# Side-chain swaps in a minibinder against a six-bladed beta-propeller

A binder for an edge of beta structure has to satisfy backbone hydrogen-bonding groups, cover nonpolar side chains and accommodate nearby charges, all while holding its own fold. The target here is a sequence from a six-bladed beta-propeller of the FCB group of bacteria, possibly just one domain of that protein.

Target sequence: MLFPLSIDAGPDGQIYVLDAGNARIQVFDAEGEYLTQWGHRGGGEDEFDFGLGLVPEDFAGSVAVDGEGYIYVAEVFNRRIAGFAP

Starting 90-residue minibinder: NLIMSFKAELLGGPGVKKKDGKIIFNLRVIVPKKKAKKLMKKFDKKLIKVVKKYEDKLELVFTTSADANDSKAVRKAFKILMDFVEEVNQ

Folding the sequences together gives this model.
């Protein structure tokens, strides 16, 4: 995990972390145990671009999860918001 | 998956957050004044805030939101944001 910029809870108490430095979303259970992750740097559908650099200020992005588990990820450097179904 | 992309000038990146039980989508763009008038006619004016005026352009913030527990309403708010971006990109 490198430069986590944003966090939100899902409907089952799962914790979604925007791991900006690694261009991914990581998911943990309510007890903090790792569950899964996806993403790598790029502009494609399952790729993210939260920036590149040596300090947190070089990165930008945000995540929110709705009550049915849909995940919305804002990617400043891909100039988009991506939505993912549960 | 739903993906929205911008071609217009952006000053602030798109954002999403959860606050007070709502999911809030926002973006900030600079558009020509003629485009801003068209956007204000096509979209609910309550969603558009003019934050700065230039000689021939406006800086706008567009915001949509929905109760986070009403996933259908959240998808609708996201669709409205996508429609706004499509209009800006034309």

All structures are computed, and every effect reflects a model's assessment of the interface rather than a measurement. Each candidate is made from, and compared with, the parent sequence, meaning the best design so far. Swaps are always in the binder.

## 1. Ala68Tyr

Ala68 sits in a binder loop and shares a backbone hydrogen bond with target Gly67. With tyrosine here, predicted binding is essentially unchanged.

The bond survives and the ring rests against target Asp66 and Gly67, while binder Ile23 loses contact with target Ala64. A backbone bond needs no particular side chain, which may explain the tolerance. The parent sequence stays.

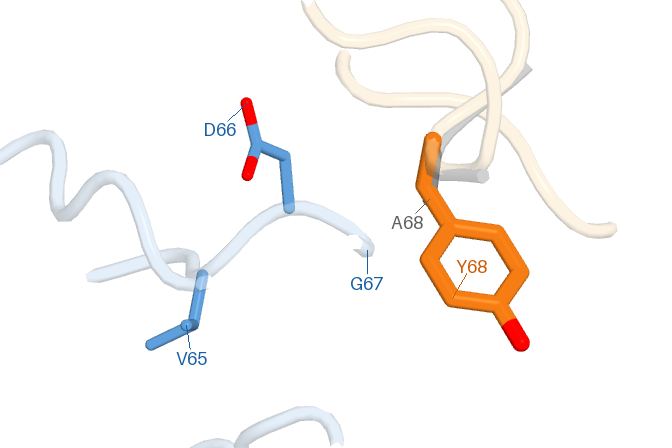
Ala68Tyr beside target Val65, Asp66 and Gly67, with the old side chain in gray, the new one in orange and target residues in blue. In every panel, a dashed line is a polar contact in that particular model; the text follows the consensus of the predictions, so the two can differ.

## 2. Ile23Ser + Phe25Arg

Both residues lie on the binder's third strand, Ile23 against target Ala64 and Asp66, and Phe25 against target Tyr72. Predicted affinity is far lower, and the pair is dropped.

The model cannot place this candidate reliably. Putting a small polar group and a charge where two hydrophobic side chains were probably disrupts the packing, though their shares cannot be separated.

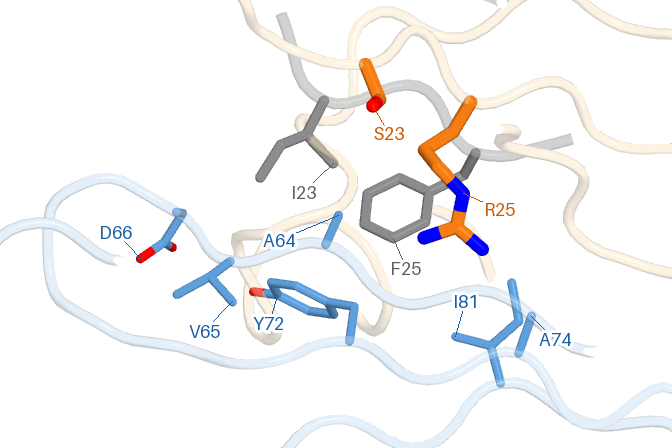
Ile23Ser + Phe25Arg, overlaid on the parent's pose near target Ala64, Asp66, Tyr72 and Ile81.

## 3. Ile3Leu + Leu10Trp + Ser71Lys

Ile3, on the first strand, has no consistent target contact, and loop residue Leu10 grazes target Arg79. Ser71, on the second helix, hydrogen-bonds to target Asp66 and lies against Glu68. The combination is computed to be unfavorable and is set aside.

Leu3 skims target Gly83 and Phe84, and Trp10 makes a backbone hydrogen bond to Arg79. Lys71 still meets Glu68 but lacks the bond to Asp66, a plausible cost that this candidate does not isolate.

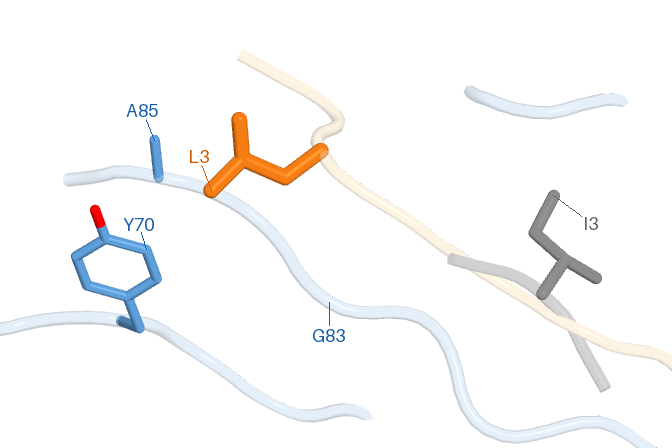
Ile3Leu near target Tyr70, Gly83 and Ala85, with the old binder overlaid on the new pose.

## 4. Ile3Leu + Met4Phe + Pro14Phe

Ile3 has no settled partner, and Met4 only brushes target Ile81. Pro14, on the second strand, nestles against target Val76, Arg79, Arg80 and Ile81. Predicted binding is reduced, so the parent sequence stands.

Leu3 and Phe4 add no contact, while Phe14 keeps proline's partners and also reaches target Ala74 and Glu75. These contacts do not explain the decline, although losing proline's backbone rigidity could contribute.

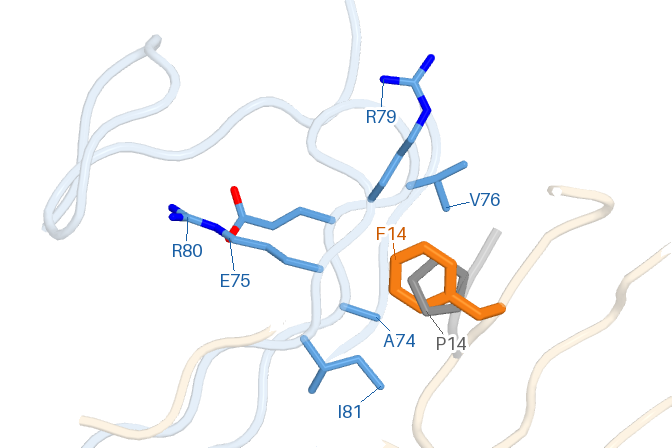
Pro14Phe among target Ala74, Glu75, Val76, Arg79, Arg80 and Ile81.

## 5. Asn1Phe + Phe6Ser + Ile23Val

Terminal Asn1 lies loosely by target Asp46 and Gly83 to Ala85, and Phe6 grazes target Arg79. Ile23 packs against target Ala64 and Asp66. Predicted affinity is lower, and none of these swaps is kept.

Phe1 settles on target Phe84, Ser6 stays marginal, and binder Arg75 gains a salt bridge to target Glu68. The shorter Val23 hardly reaches isoleucine's partners, so thinner packing may outweigh the gains.

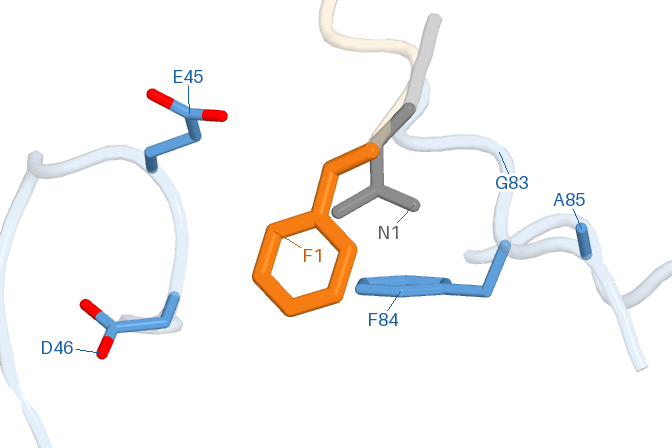
Asn1Phe near target Glu45, Asp46, Gly83, Phe84 and Ala85.

## 6. Val16Ile + Val74Met + Arg75Ile

Val16, on the second strand, makes a backbone hydrogen bond to target Ser62 and packs against Ser62, Val63, Ala64 and Tyr72. On the second helix, Val74 meets target Tyr72 and Arg75 meets Tyr70. The set is computed to be strongly unfavorable and is discarded.

No dependable pose emerges. Larger side chains at 16 and 74 might crowd Tyr72, and isoleucine at 75 lacks arginine's reach, but no one swap can be blamed.

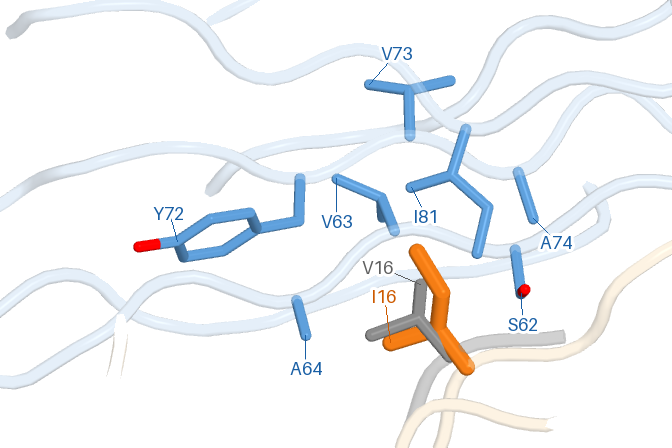
Val16Ile near target Ser62, Val63, Ala64 and Tyr72.

## 7. Gly15Val

Gly15, on the second strand, has only glancing contact with target Ser62, Ala74 and Ile81. Predicted affinity stays about level, and glycine is retained.

Valine touches the same residues just as lightly, suggesting that a side chain here has little to grip. Binder Pro14 picks up target Ala74 and binder Val16 picks up target Val73, without evident benefit.

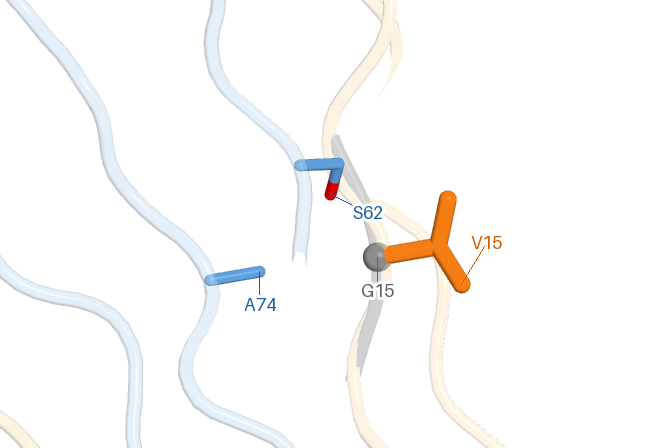
Gly15Val beside target Ser62 and Ala74.

## 8. Ile3Leu + Ala8Gly

Ile3 makes no lasting contact, and Ala8, in the loop after the first strand, just reaches target Arg79. Together the swaps are computed to be neutral, leaving the parent sequence in place.

Leu3 now lies against target Glu45 and Ala82, and Gly8 forms a backbone hydrogen bond to Arg79. The contacts do not reveal why these additions bring no gain.

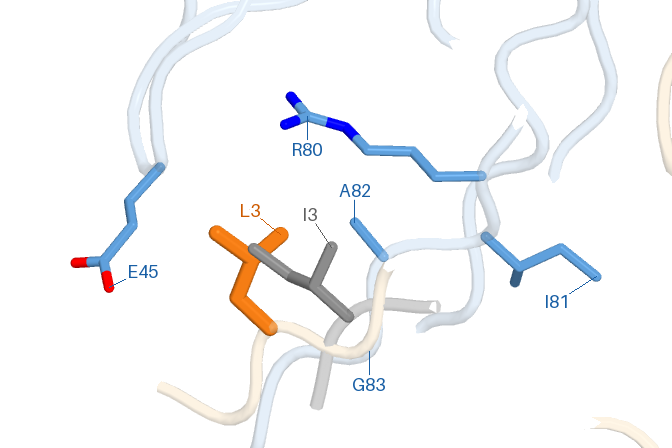
Ile3Leu near target Glu45, Arg80, Ile81, Ala82 and Gly83.

## 9. Gly12Glu + Gly13Glu

These glycines begin the second strand, where Gly12 has no regular partner and Gly13 brushes target Val76. Predicted binding is improved, and this candidate becomes the parent sequence.

Glu12 only grazes Val76 and Glu13 makes no consistent contact, so direct packing does not account for the gain. Replacing two flexible glycines may steady the backbone, and negative charge may suit the neighborhood of target Arg79 and Arg80.

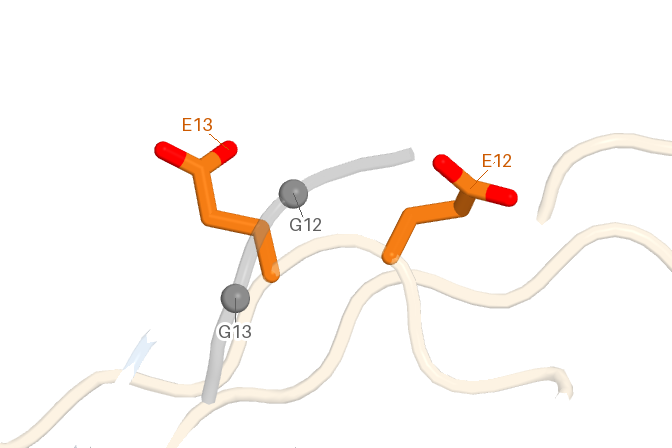
Gly12Glu + Gly13Glu, with the old binder overlaid on the new pose and no target residue close enough to draw.

## 10. Asn1Gln + Ala8Ile

In the new parent sequence, Asn1 pairs backbone to backbone with target Ala85, and Ala8 does likewise with target Arg79. Predicted binding is much the same after the swaps, which are not adopted.

Both hydrogen bonds persist. The main chain appears to do the work at these positions, and the larger side chains find nothing extra to hold.

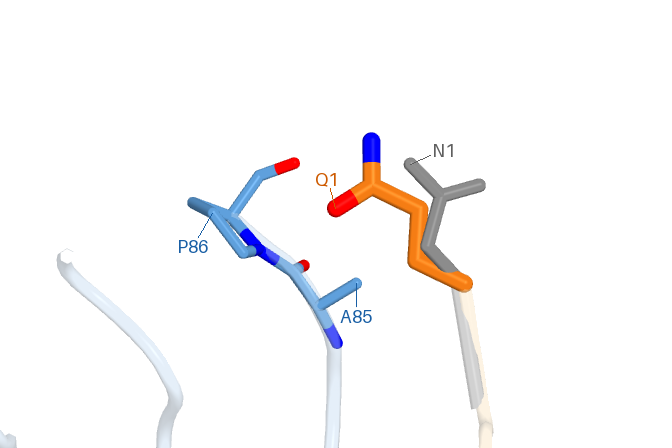
Asn1Gln beside target Ala85 and Pro86.

## 11. Phe25His

Phe25 packs from the third strand against target Tyr72. With histidine in its place, predicted affinity is much lower, so phenylalanine stays.

The model finds no trustworthy arrangement for the complex. Histidine is aromatic but smaller and more polar, which suggests that this site needs a hydrophobic ring. That reading also fits the earlier candidate carrying Phe25Arg.

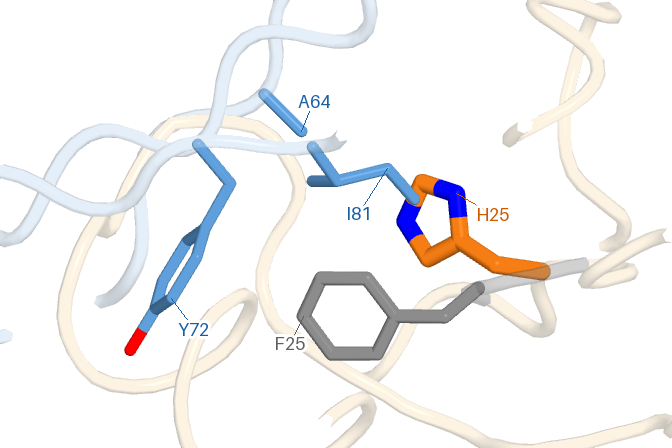
Phe25His, overlaid on the parent's pose near target Ala64, Tyr72 and Ile81.

## 12. Asn1Gly + Glu9Asp + Leu81Ala

Asn1 bonds through its backbone to target Ala85, as loop residue Glu9 does to target Arg79. Binder Leu81, on the second helix, lightly touches target Ile81. The trio is computed to be favorable and is carried forward.

Gly1 and Asp9 preserve the hydrogen bonds, while Ala81 withdraws from the target. Binder Glu12 gains a salt bridge to target Arg79, and binder Pro14 adds target Ala74. The smaller side chains may let this region seat better, though no single swap can be credited.

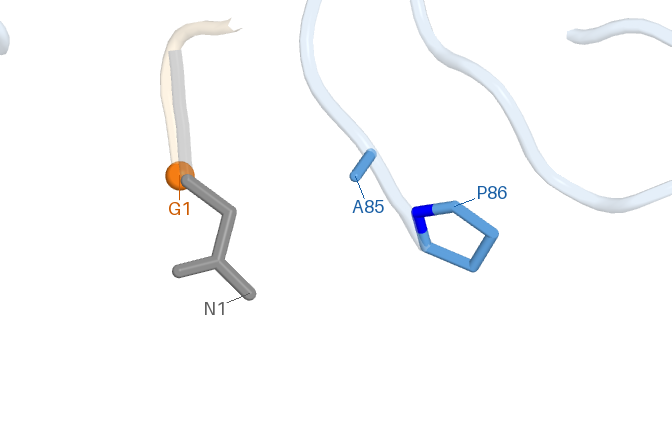
Asn1Gly beside target Ala85 and Pro86.

## 13. Asp9Asn + Leu11Lys + Ile23Met

Asp9 makes a backbone hydrogen bond to target Arg79, and Leu11, in the same loop, rests against that arginine. Ile23 lies on target Asp66. Predicted binding is sharply reduced, and the parent sequence is kept.

Met23 spreads over target Ala64, Val65, Asp66 and Tyr72, but Asn9 and Lys11 lose their hold. Binder Phe6, Lys7 and Gly-rich-loop neighbor Ala8 also lose contacts with target Ile81, Arg80 and Arg79, respectively. Removing a negative charge and adding a positive one beside two arginines plausibly pushes this segment away.

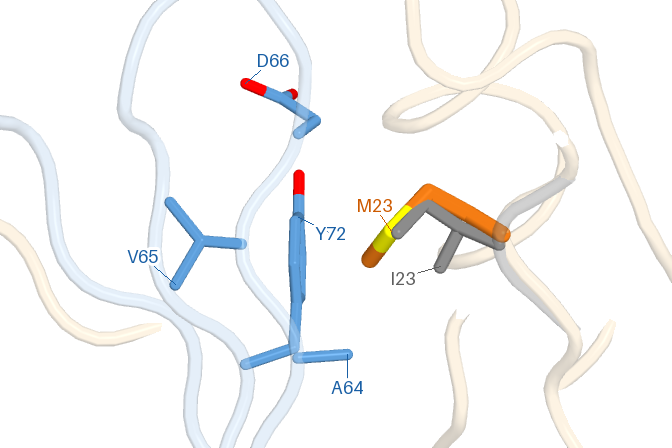
Ile23Met against target Ala64, Val65, Asp66 and Tyr72.

## 14. Ala8Gly

Ala8 shares a backbone hydrogen bond with target Arg79. With glycine here, predicted affinity is higher, and the swap enters the parent sequence.

The bond remains, and binder Val16 gains contact with target Val73. Glycine may let the loop turn more comfortably. Since isoleucine was tolerated in candidate 10, simple relief of crowding is unlikely. Glycine brought no gain alongside Ile3Leu in candidate 8, so its benefit seems to depend on the surrounding sequence.

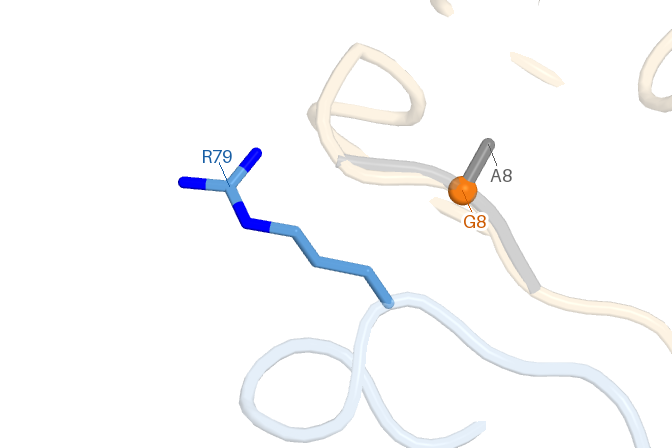
Ala8Gly beside target Arg79.

## 15. Lys18His + Asn69Glu + Ser71Glu

Lys18, on the second strand, forms a salt bridge with target Asp8 and hydrogen-bonds to the backbone of target Ala9 and Val65. Loop residue Asn69 grazes target Gly67, and Ser71 bonds to target Asp66 and touches Glu68. Predicted binding is about unchanged, so the parent sequence remains.

His18 hydrogen-bonds to Asp8 and the Val65 backbone, apparently covering much of lysine's role. Glu69 stays peripheral, and Glu71 gives up the Asp66 bond but packs against target Glu68 and Tyr70. Serine's bond therefore looks dispensable in this setting.

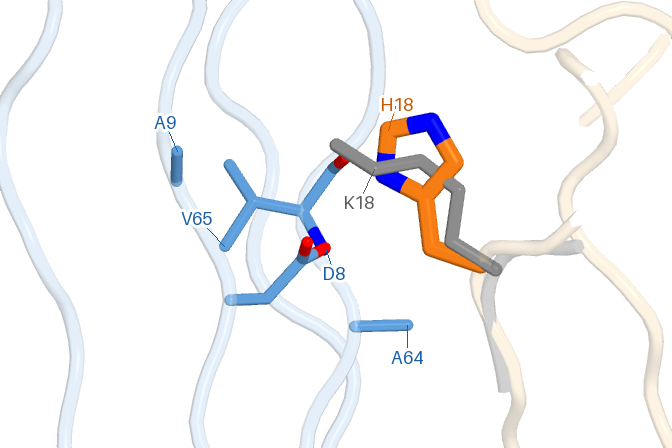
Lys18His near target Asp8, Ala9, Ala64 and Val65.

## 16. Phe6His + Lys7Gln + Leu27Phe

On the first strand, Phe6 both packs against target Ile81 and pairs with its backbone, while Lys7 lies along target Arg80. Leu27, on the third strand, just reaches Ile81. These swaps are computed to be unfavorable and are left behind.

His6 keeps only faint contacts, Gln7 shifts to target Asn78 and bonds to its backbone, and Phe27 remains marginal. Weaker strand pairing and lost hydrophobic cover on Ile81 are likely contributors.

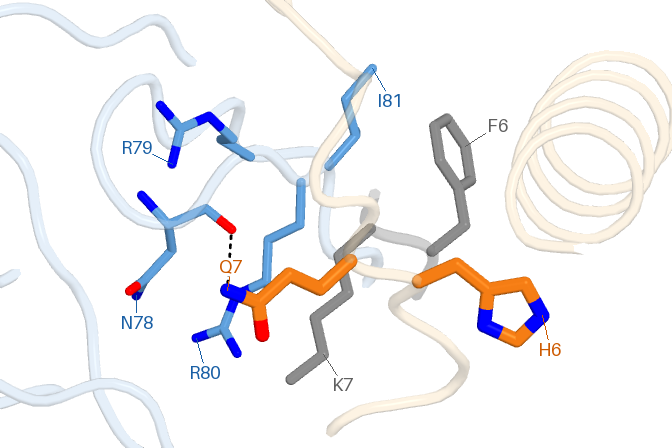
Lys7Gln + Phe6His near target Asn78, Arg79, Arg80 and Ile81.

## 17. Phe6Ser + Pro14Asp + Lys18Gly

Phe6 packs and pairs with target Ile81, and Pro14 sits among target Ala74, Val76 and Arg79 to Ile81. Lys18 holds target Asp8 and the nearby backbone. Predicted affinity is far lower, and the candidate is not taken up.

Ser6 retains only the backbone bond, Asp14 leaves proline's site, and Gly18 has no side chain to make polar contacts. Binder Asp9, Leu11 and Glu12 all release target Arg79. Weakening several anchors at once probably explains the size of the loss.

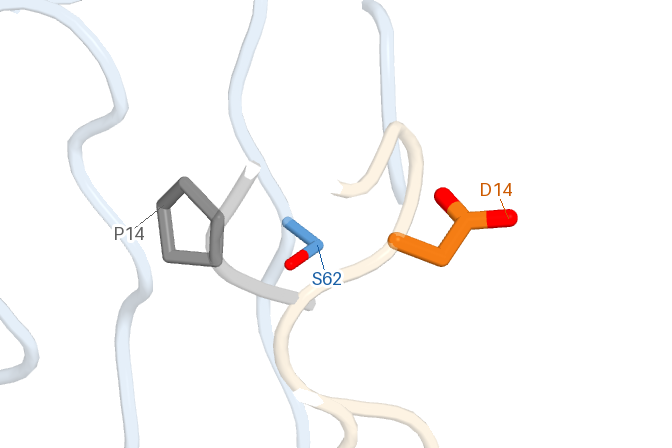
Pro14Asp near target Ser62, with the old binder overlaid on the new pose.

## The resulting design

Candidate 14 is the best overall, carrying Asn1Gly + Ala8Gly + Glu9Asp + Gly12Glu + Gly13Glu + Leu81Ala. Its predicted binding is greatly improved over the start, and its interface is modelled with confidence.

Final sequence: GLIMSFKGDLLEEPGVKKKDGKIIFNLRVIVPKKKAKKLMKKFDKKLIKVVKKYEDKLELVFTTSADANDSKAVRKAFKIAMDFVEEVNQ

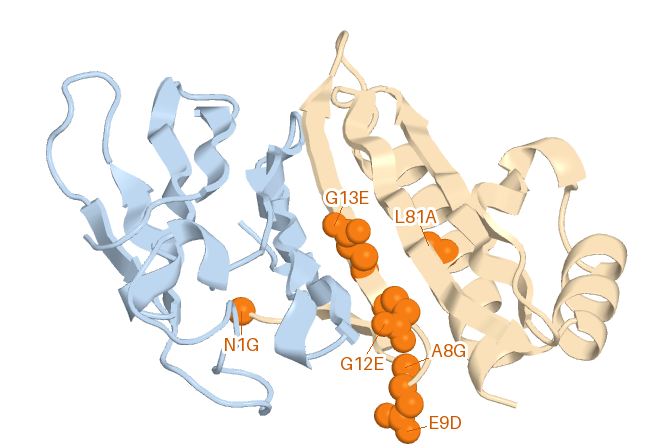
The whole final complex, with the target in pale blue, the binder in pale orange and side chains that differ from the start as orange spheres.

## What this target wants from a binder

The predictions favor a binder whose first strand and flanking loops pair with the target backbone from Arg79 to Ala85, through binder positions 1, 3, 4, 6, 8 and 9. Near target Arg79, the preferred loop combines Gly8, Asp9 and a nonpolar Leu11, followed by Glu12 for a salt bridge and Glu13.

They also favor hydrophobic cover on target Tyr72 and Ile81, supplied by binder Met4, Phe6, Val16, Phe25, Val74 and Phe78, with the compact Pro14 beside target Val76. Phe25 has the clearest individual support, while most other positions are tested only in groups or not at all. Ile23 is best retained against target Asp66, and position 18 suits a hydrogen-bond donor, lysine or histidine, facing target Asp8.

The changes to avoid, on these predictions, are polar replacements at binder positions 6, 14 and 25, a more positive loop beside target Arg79, and removal of the side chain at 18. Added bulk at 15 or 68 brings no predicted benefit, and extra contacts alone do not reliably raise computed affinity.